Scientist: The surface the binder covers is a patch of strands and loops, mixing valines and glycines with a few charged residues. The target is a YmaF family protein from Bacillales, and the binder is a 77-residue minibinder. Everything we discuss, structures and outcomes alike, is computed; none of it has been measured in an assay.

Target sequence: MEHAHPFYLEWWNLYRPPDAHEHNMSGVTSYDVGHHHRYAGMTEPADDVPGHVHAYAFETSFDDGHTHRIRGVTGPAIPLPDGRHYHVFGGVTTVAGRVPHSHRYGGATDVR

Starting binder sequence: DSKEYRRLIRRIKRLIRLYKKAGFHEEAEDAKLMKRNVKAAVRAARGNRRLFRRYMKIGKGQLQDFIELFLALKAAQ

The predicted pose of the binder on its target:
């Protein structure tokens, strides 16, 4: 038996909320071409299912007259004994600057 | 889609070999980490076409970032 409008529209809204979360990422890039950049941002949300990853995309600090873009996906969730988890991330920035270059970045997210 | 994924991974592996042959060993290790994370992302998107498309697009973008870095490093030699 169904309600006045599609029962599952109401059912999904009421009983199946998204289980999405984000992590904070931050760090300092490698030193290249006489400078480095800082970065800090939040990942995109992902559901807390086994093996999940998070996408990320943000801009570095403005240093030496320019910025770079940082984009990628993290590795899979790494569980901790208390049931929380974190992710490892890393890569290279987009190329930018008067002398074309990029920087290396990497680390672990905060724990959630 | 399975062919698209295998092609992406093959391209990343080829680029890693190019980095190594050129002596850019730290960058080769960064590319290996990126490859592992892209593989994990695609596995995590199993059964979810929208998520698969998104993670593939990001992986292709990261591949492009590593290609552009390789070219910049070669030009500086």
């Amino acid at each position: 038996m169904e309600h006045a409008h599609p029962f599952y529209l109401e059912w999904w809204n009421l009983y199946r909320p998204p289980d999405a979360h984000e992590h904070n990422m931050s760090g300092v890039t490698s030193y290249d071409v006489g400078h480095h950049h800082r970065y800090a941002g939040m990942t995109e949300p992902a559901d807390d299912v086994p093996g999940h990853v998070h996408a990320y995309a943000f801009e570095t600090s403005f240093d030496d007259g320019h910025t770079h873009r940082i984009r990628g996906v993290t590795g899979p969730a790494i569980p901790l004994p208390d049931g929380r988890h974190y992710h490892v991330f890393g890569g290279v920035t987009t190329v930018a600057g008067r002398v074309p270059h990029s920087h290396r970045y990497g680390g672990a997210t905060d724990v959630r | 889609d399975s062919k698209e994924y295998r092609r992406l991974i093959r391209r990343i592996k080829r680029l890693i070999r190019l980095y190594k042959k050129a002596g850019f060993h730290e960058e080769a290790e960064d590319a290996k980490l990126m490859k592992r994370n892209v593989k994990a992302a695609v596995r995590a998107a199993r059964g979810n076409r929208r998520l698969f498309r998104r993670y593939m697009k990001i992986g292709k973008g990261q591949l492009q970032d590593f290609i552009e870095l390789f070219l910049a490093l070669k030009a500086a030699q």

Which residues meet at this surface?

Colleague: Helices 2 and 3 of the binder do the work. Its L33, Y55, I58, F66 and L69 lie against a largely nonpolar area of the target that includes V53, G72, V73 and G90 to V92. Around that sit charges: binder E26 and D30 form salt bridges with target R104, D65 with R71, and R54 with E44. Binder N37 and Q62 hydrogen-bond to the target's backbone. That is the first parent sequence.

Scientist: Round 1 is L15I, in helix 1, one branched nonpolar side chain for another. What happens?

Colleague: L15I leaves predicted affinity about level, so the parent sequence stays. Neither side chain has a steady contact with the target, which probably explains the small effect. In the new model Y55 also hydrogen-bonds to the backbone of target V53, but that brings no clear gain.

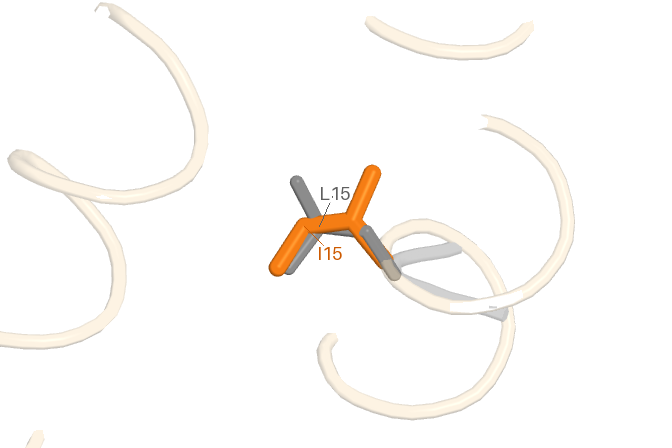
L15I in close-up, with the old side chain gray and the new one orange; the target's residues would be blue, but none is close enough to be drawn. Only one of the repeated predictions is pictured each time, with dashes for its possible hydrogen bonds; the description keeps to bonds found in a majority of the models.

Scientist: Round 2 moves to helix 2 with L33F, which puts in an aromatic ring. Does the extra size matter?

Colleague: L33F is expected to make little difference either way, and it isn't carried forward. Leucine touches only target G90, while phenylalanine reaches V88, F89 and G90. The position seems to accept a larger nonpolar group, but the wider contact doesn't show up as stronger predicted binding.

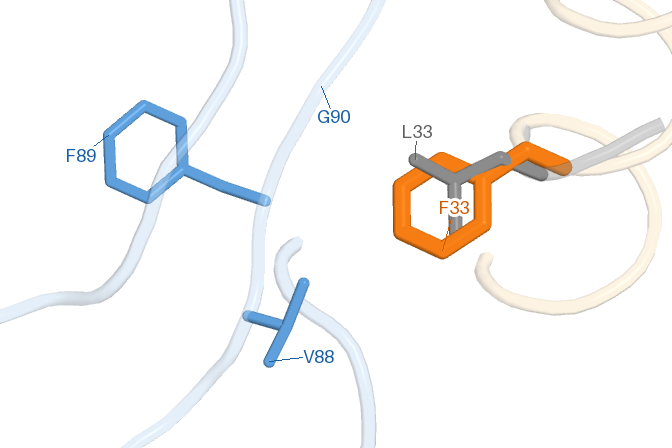
L33F in close-up, with target residues V88, F89 and G90.

Scientist: Round 3 combines L33Y+A44R in helix 2 with L69I in helix 3. How does the trio fare?

Colleague: L33Y+A44R+L69I is expected to hurt badly, and the parent sequence stands. Y33 still rests on G90, R44 gains a hydrogen bond to the backbone of P50, and I69 adds V95 and S102 to its contact with V92. Meanwhile E26 no longer lies against R104, and N37 loses its hydrogen bond to the backbone of G75. Those losses may contribute, but the round can't say which mutation is responsible.

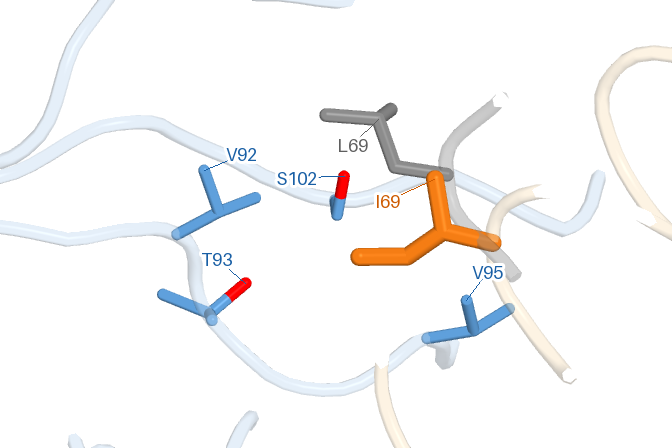
L69I in close-up, with target residues V92, T93, V95 and S102.

Scientist: Round 4 is Y55M in helix 3, a flexible nonpolar chain in place of an aromatic one. What do the predictions say?

Colleague: With Y55M, predicted affinity falls a long way, so the mutation is dropped. Y55 lies firmly against target V53 and V73, whereas M55 makes only slight contact with either. D65 also loses its contact with T94. The likely reason is the missing aromatic ring, which gave these valines a broad nonpolar surface.

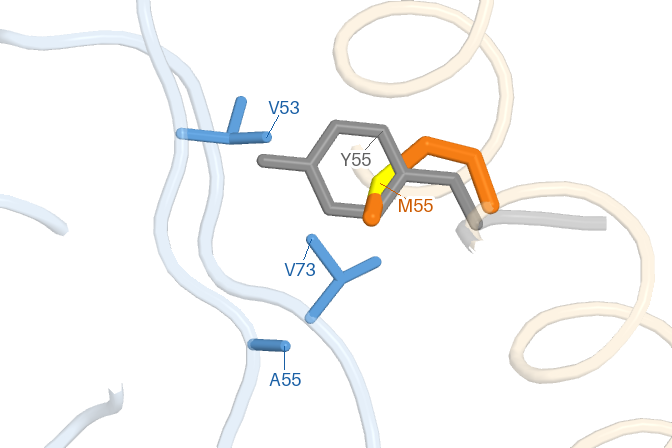
Y55M in close-up, with target residues V53, A55 and V73.

Scientist: Round 5 tries Y55L at the same place, a more compact nonpolar group. Is that any different?

Colleague: Y55L also brings a large predicted loss, and Y55 stays. L55 keeps V53 but gives up V73. Neighbors adjust: I58 reaches A55 of the target, and Q62 trades its hydrogen bond to the backbone of R71 for one to the backbone of G90. These changes don't make up for the mutation. As with methionine, being nonpolar doesn't seem to be enough without the ring.

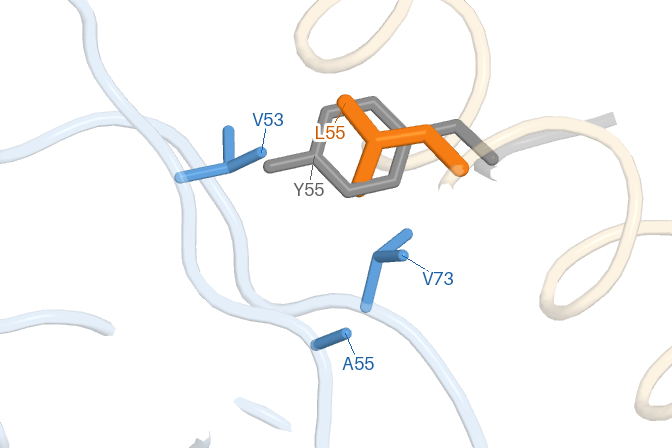
Y55L in close-up, with target residues V53, A55 and V73.

Scientist: Round 6 is D65A, further along helix 3. It removes a negative charge. Does that cost anything?

Colleague: It does: D65A is expected to hurt, and the parent sequence keeps D65. The aspartate forms a salt bridge with target R71 and touches T94; the alanine touches only V92. Losing a negative charge that pairs with a positive arginine is the probable cause, although contacts elsewhere shift too, including those of E26 and D30 with R104.

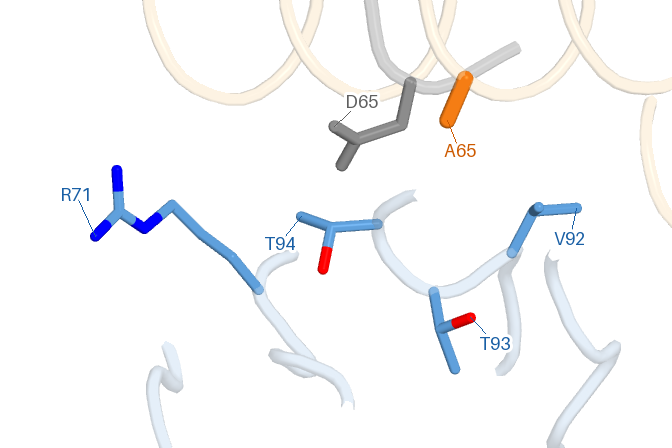
D65A in close-up, with target residues R71, V92, T93 and T94.

Scientist: Round 7 is Q62M in helix 3, a polar side chain exchanged for a nonpolar one of similar length. Which way does it go?

Colleague: Neither way: Q62M comes out about even, and Q62 remains. The glutamine hydrogen-bonds to the backbone of R71 and lies on R71 and G72, while the methionine keeps only G72. N37 also loses its hydrogen bond to the backbone of V73. The contact list alone would suggest a loss, so it doesn't explain this result.

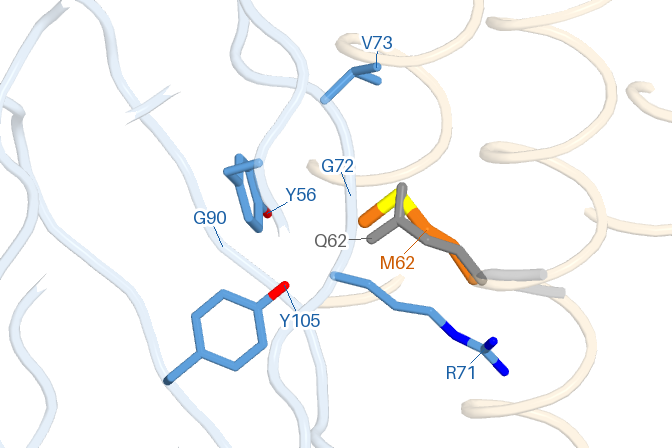
Q62M in close-up, with target residues Y56, R71, G72, V73, G90 and Y105.

Scientist: Round 8 puts bigger polar groups at three small positions: A40Y+A44H in helix 2 and G61Q in helix 3. Do they find partners?

Colleague: They do, yet predicted affinity falls with A40Y+A44H+G61Q, and the set is rejected. Y40 and H44 both hydrogen-bond to the backbone of target G51, and Q61 settles on R71. Against that, E26 loses its contact with R104, and N37 loses its hydrogen bond to the backbone of G75. The bulkier groups may disturb their neighbors, but the three aren't separated.

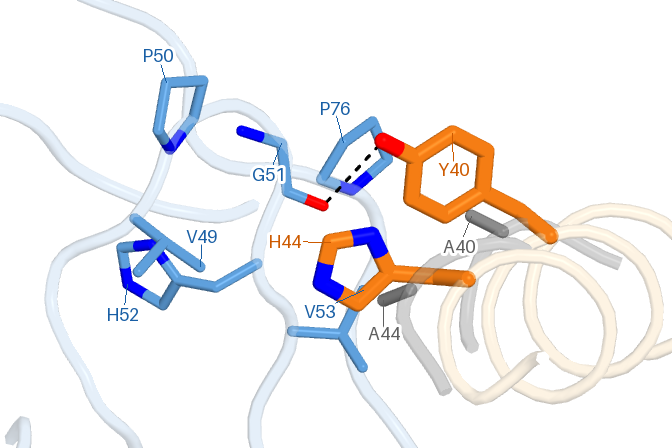
A40Y and A44H in close-up, with target residues V49, P50, G51, H52, V53 and P76.

Scientist: Round 9 brings in large aromatics: E26W+D30Y in helix 2 and I58W in helix 3. What follows?

Colleague: E26W+D30Y+I58W is expected to hurt severely, so none is kept. W26 and Y30 still touch target R104, but both of their salt bridges to it are gone; E27 forms one instead. W58 spreads over A55, A57, R71, G72 and V73, more residues than I58 meets. A plausible reason is that aromatic contact doesn't repay the lost negative charge, though the bulk of W58 could matter as much.

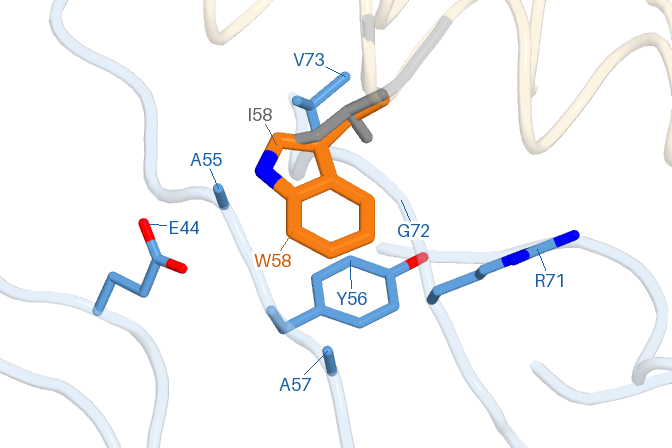
I58W in close-up, with target residues E44, A55, Y56, A57, R71, G72 and V73.

Scientist: Round 10 stays in helix 3 with G59L+G61E+E68D. Two glycines gain side chains, and one acid becomes shorter. What is the outcome?

Colleague: Predicted affinity rises with G59L+G61E+E68D, and all three enter the parent sequence. G59 has no steady contact, while L59 lies on target V73. G61 only grazes R71, whereas E61 forms a salt bridge with it. D68 makes a firmer contact with V95 than E68 does. A nonpolar group facing valine and a negative one facing arginine are sensible matches, but the round doesn't show how much each mutation contributes.

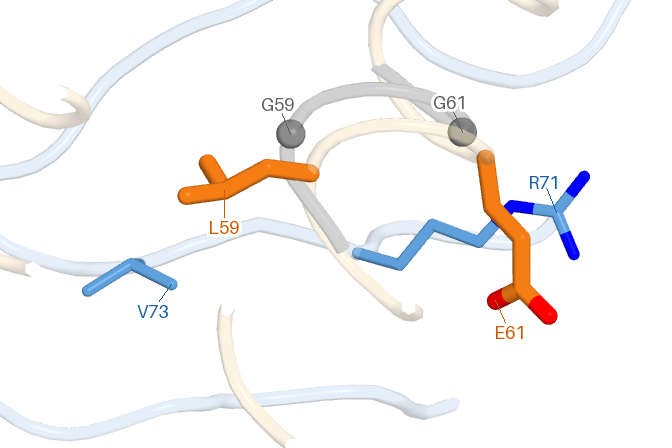
G59L and G61E in close-up, with target residues R71 and V73.

Scientist: Round 11 returns to position 65 with D65T, polar but uncharged, in the new parent sequence. Can threonine stand in?

Colleague: Apparently not: D65T is expected to hurt, and D65 stays. T65 contacts V92 but loses the salt bridge with R71 and the contact with T94, much as alanine does. Q62 also loses its hydrogen bond to the backbone of R71. With both replacements falling short, the negative charge looks like the useful feature, even with E61 also near R71.

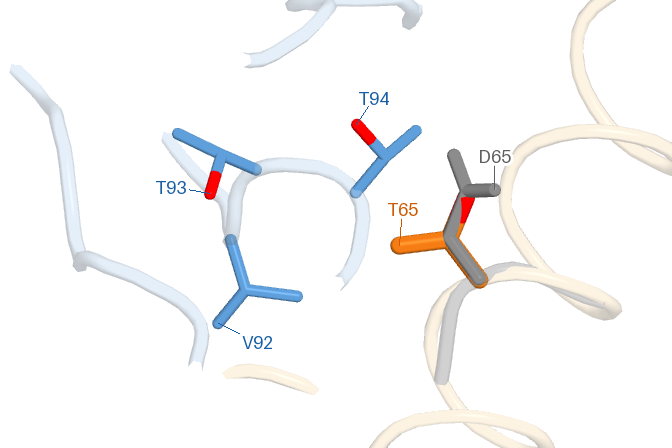
D65T in close-up, the old binder laid onto the new pose, with target residues V92, T93 and T94.

Scientist: Round 12 is L69A, trimming a nonpolar side chain near the end of helix 3. Does the smaller group serve?

Colleague: L69A is expected to help, and it joins the parent sequence. L69 touches target V92 and S102, while A69 keeps only V92. Q62 gains a hydrogen bond to the backbone of G90 and E27 a contact with R104, but E61 loses its salt bridge with R71, though it still touches that arginine. With gains and losses mixed, the contacts don't really explain the improvement.

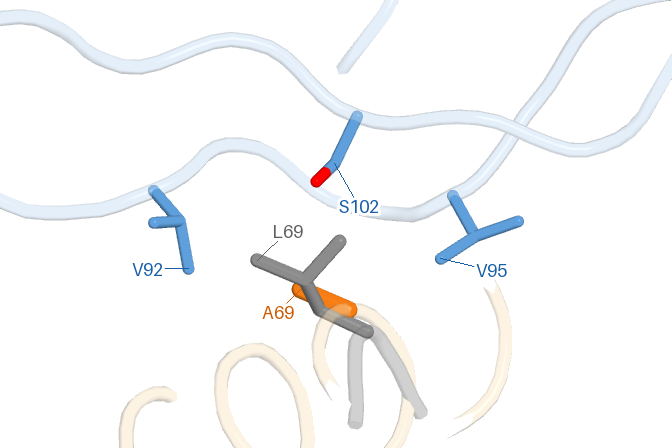
L69A in close-up, with target residues V92, V95 and S102.

Scientist: Round 13 goes the other way one turn on: A72V, a slightly larger nonpolar group. Any effect?

Colleague: A72V changes predicted affinity very little, and A72 is retained. V72 settles on target V95 and P100, which A72 only brushes. At the same time D68 loses its contact with V95, so the new contact may partly replace an old one.

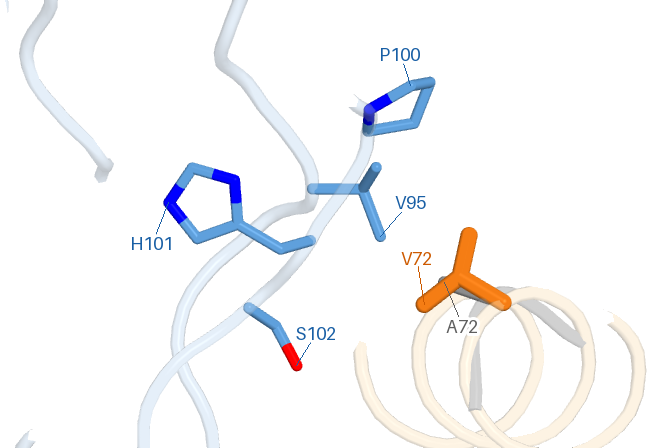
A72V in close-up, with target residues V95, P100, H101 and S102.

Scientist: Round 14 joins D30R in helix 2 to I58L+L59A in helix 3. That reverses a charge near an arginine. What comes of it?

Colleague: D30R+I58L+L59A ends up about level with the parent sequence, which stays unchanged. R30 loses the salt bridge with R104 but touches G90 and G91 and hydrogen-bonds to the backbone of Y105, while E27 forms a salt bridge with R104. L58 reaches A55 as well as G72, and A59 loses V73. Gains and losses may offset one another, but the individual effects are hidden.

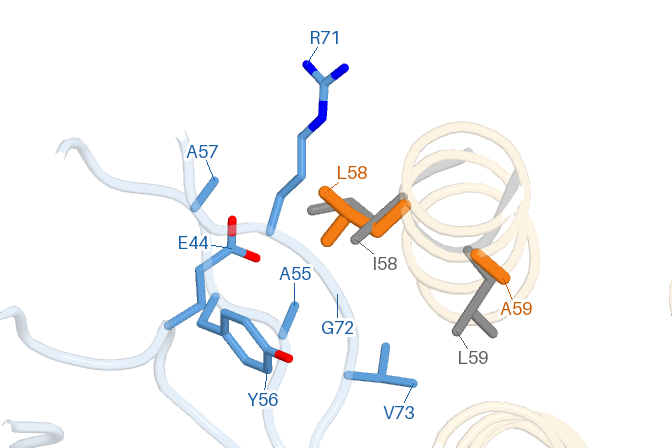
I58L and L59A in close-up, with target residues E44, A55, Y56, A57, R71, G72 and V73.

Scientist: Round 15 makes three changes in helix 3: Y55S+Q62D+F66L. Two aromatics go, and an amide becomes an acid. How does that fare?

Colleague: Predicted affinity falls heavily with Y55S+Q62D+F66L, so all three are refused. S55 has no steady contact, where Y55 meets V53, A55 and V73. D62 loses the hydrogen bond to the backbone of G90, and L66 keeps V92 but not G91. Losing the tyrosine ring fits the earlier results at position 55, though the other two mutations may add to the damage.

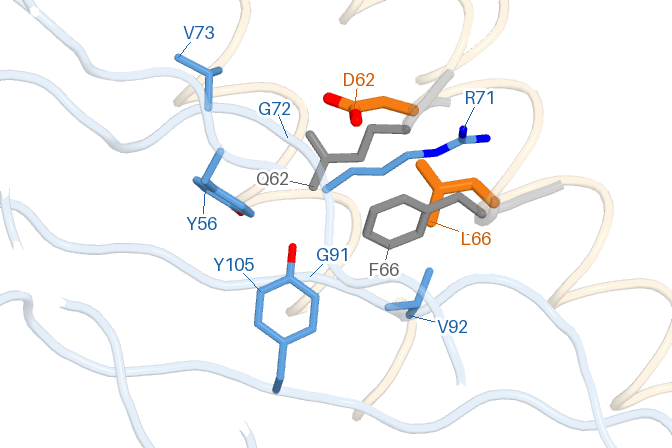
Q62D and F66L in close-up, with target residues Y56, R71, G72, V73, G91, V92 and Y105.

Scientist: Round 16 is D30Q alone in helix 2, an uncharged polar group for an acid. Is the charge needed there?

Colleague: Seemingly not: D30Q is predicted to bind about as well, and D30 stays. Q30 gives up the salt bridge with R104 but still touches it, and hydrogen-bonds to the backbone of G91 and Y105. E27 forms a salt bridge with R104, which may make up for the charge lost at position 30.

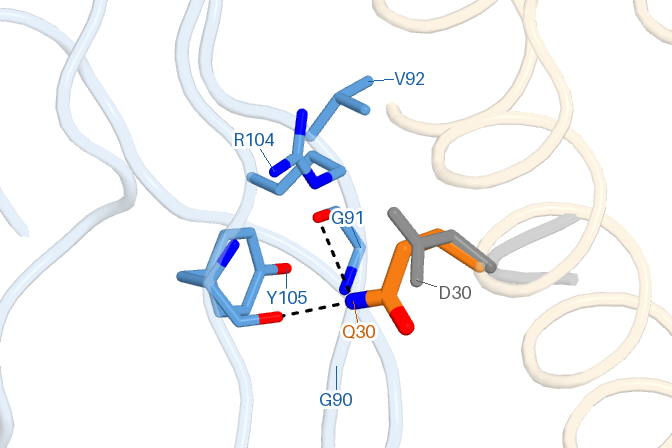
D30Q in close-up, with target residues G90, G91, V92, R104 and Y105.

Scientist: Round 17 is E26I+E27D+A41M, all in helix 2. What happens to the pairing with R104?

Colleague: E26I+E27D+A41M is expected to hurt, and the parent sequence holds. I26 touches R104 but can't form a salt bridge with it, and the shorter D27 has only a loose contact there. M41 gains V53. Weaker charge pairing with R104 is a reasonable explanation, although the mutations aren't tested singly.

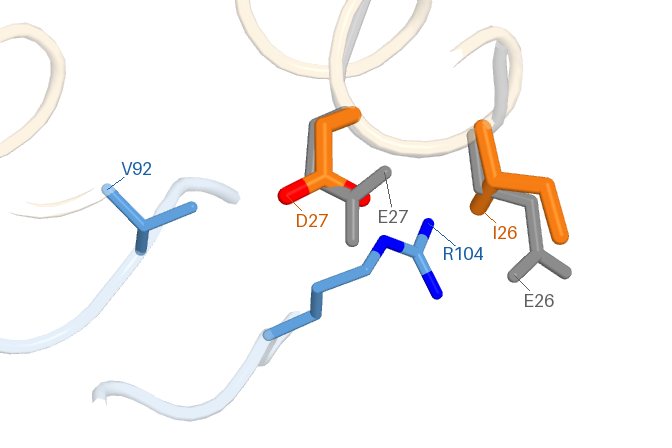
E26I and E27D in close-up, with target residues V92 and R104.

Scientist: So which design leads overall?

Colleague: The one carrying G59L+G61E+E68D+L69A. It is predicted to be far better than the starting binder, and its modelled interface is a confident one.

Final binder sequence: DSKEYRRLIRRIKRLIRLYKKAGFHEEAEDAKLMKRNVKAAVRAARGNRRLFRRYMKILKEQLQDFIDAFLALKAAQ

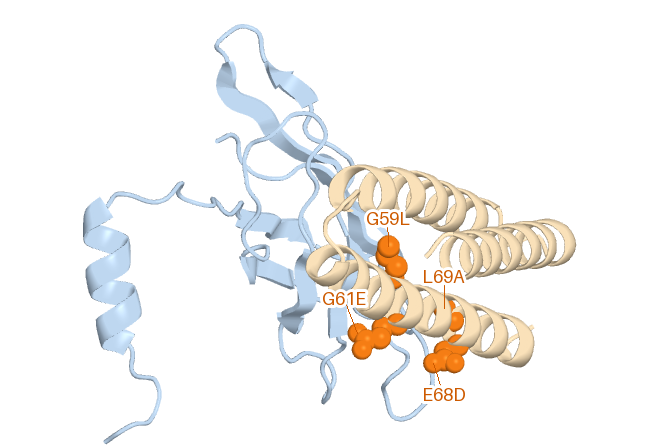
The whole final complex, with the target pale blue, the binder pale orange, and the side chains that differ from the start shown as orange spheres.

Scientist: What does this target want from a binder?

Colleague: The predictions favor an aromatic tyrosine at binder position 55, against target V53 and V73; methionine and leucine each cost a lot there. They also favor an acid at 65 facing R71, since alanine and threonine both hurt. Near R104, keeping negative charge on helix 2 looks wise, but D30 itself can become glutamine at little cost, and E26 changes only within losing groups.

Scientist: And the remaining positions?

Colleague: Leucine at 59, glutamate at 61 and aspartate at 68 are favored as a set, with their shares unknown. Alanine is favored at 69. Position 33 accepts leucine or phenylalanine, and 62 accepts glutamine or methionine. I'd be wary of bulk at 40, 44 and 58, though those warnings come from combined mutations. Above all, avoid giving up the ring at 55 or the charge at 65, and don't assume that more contacts mean better predicted binding.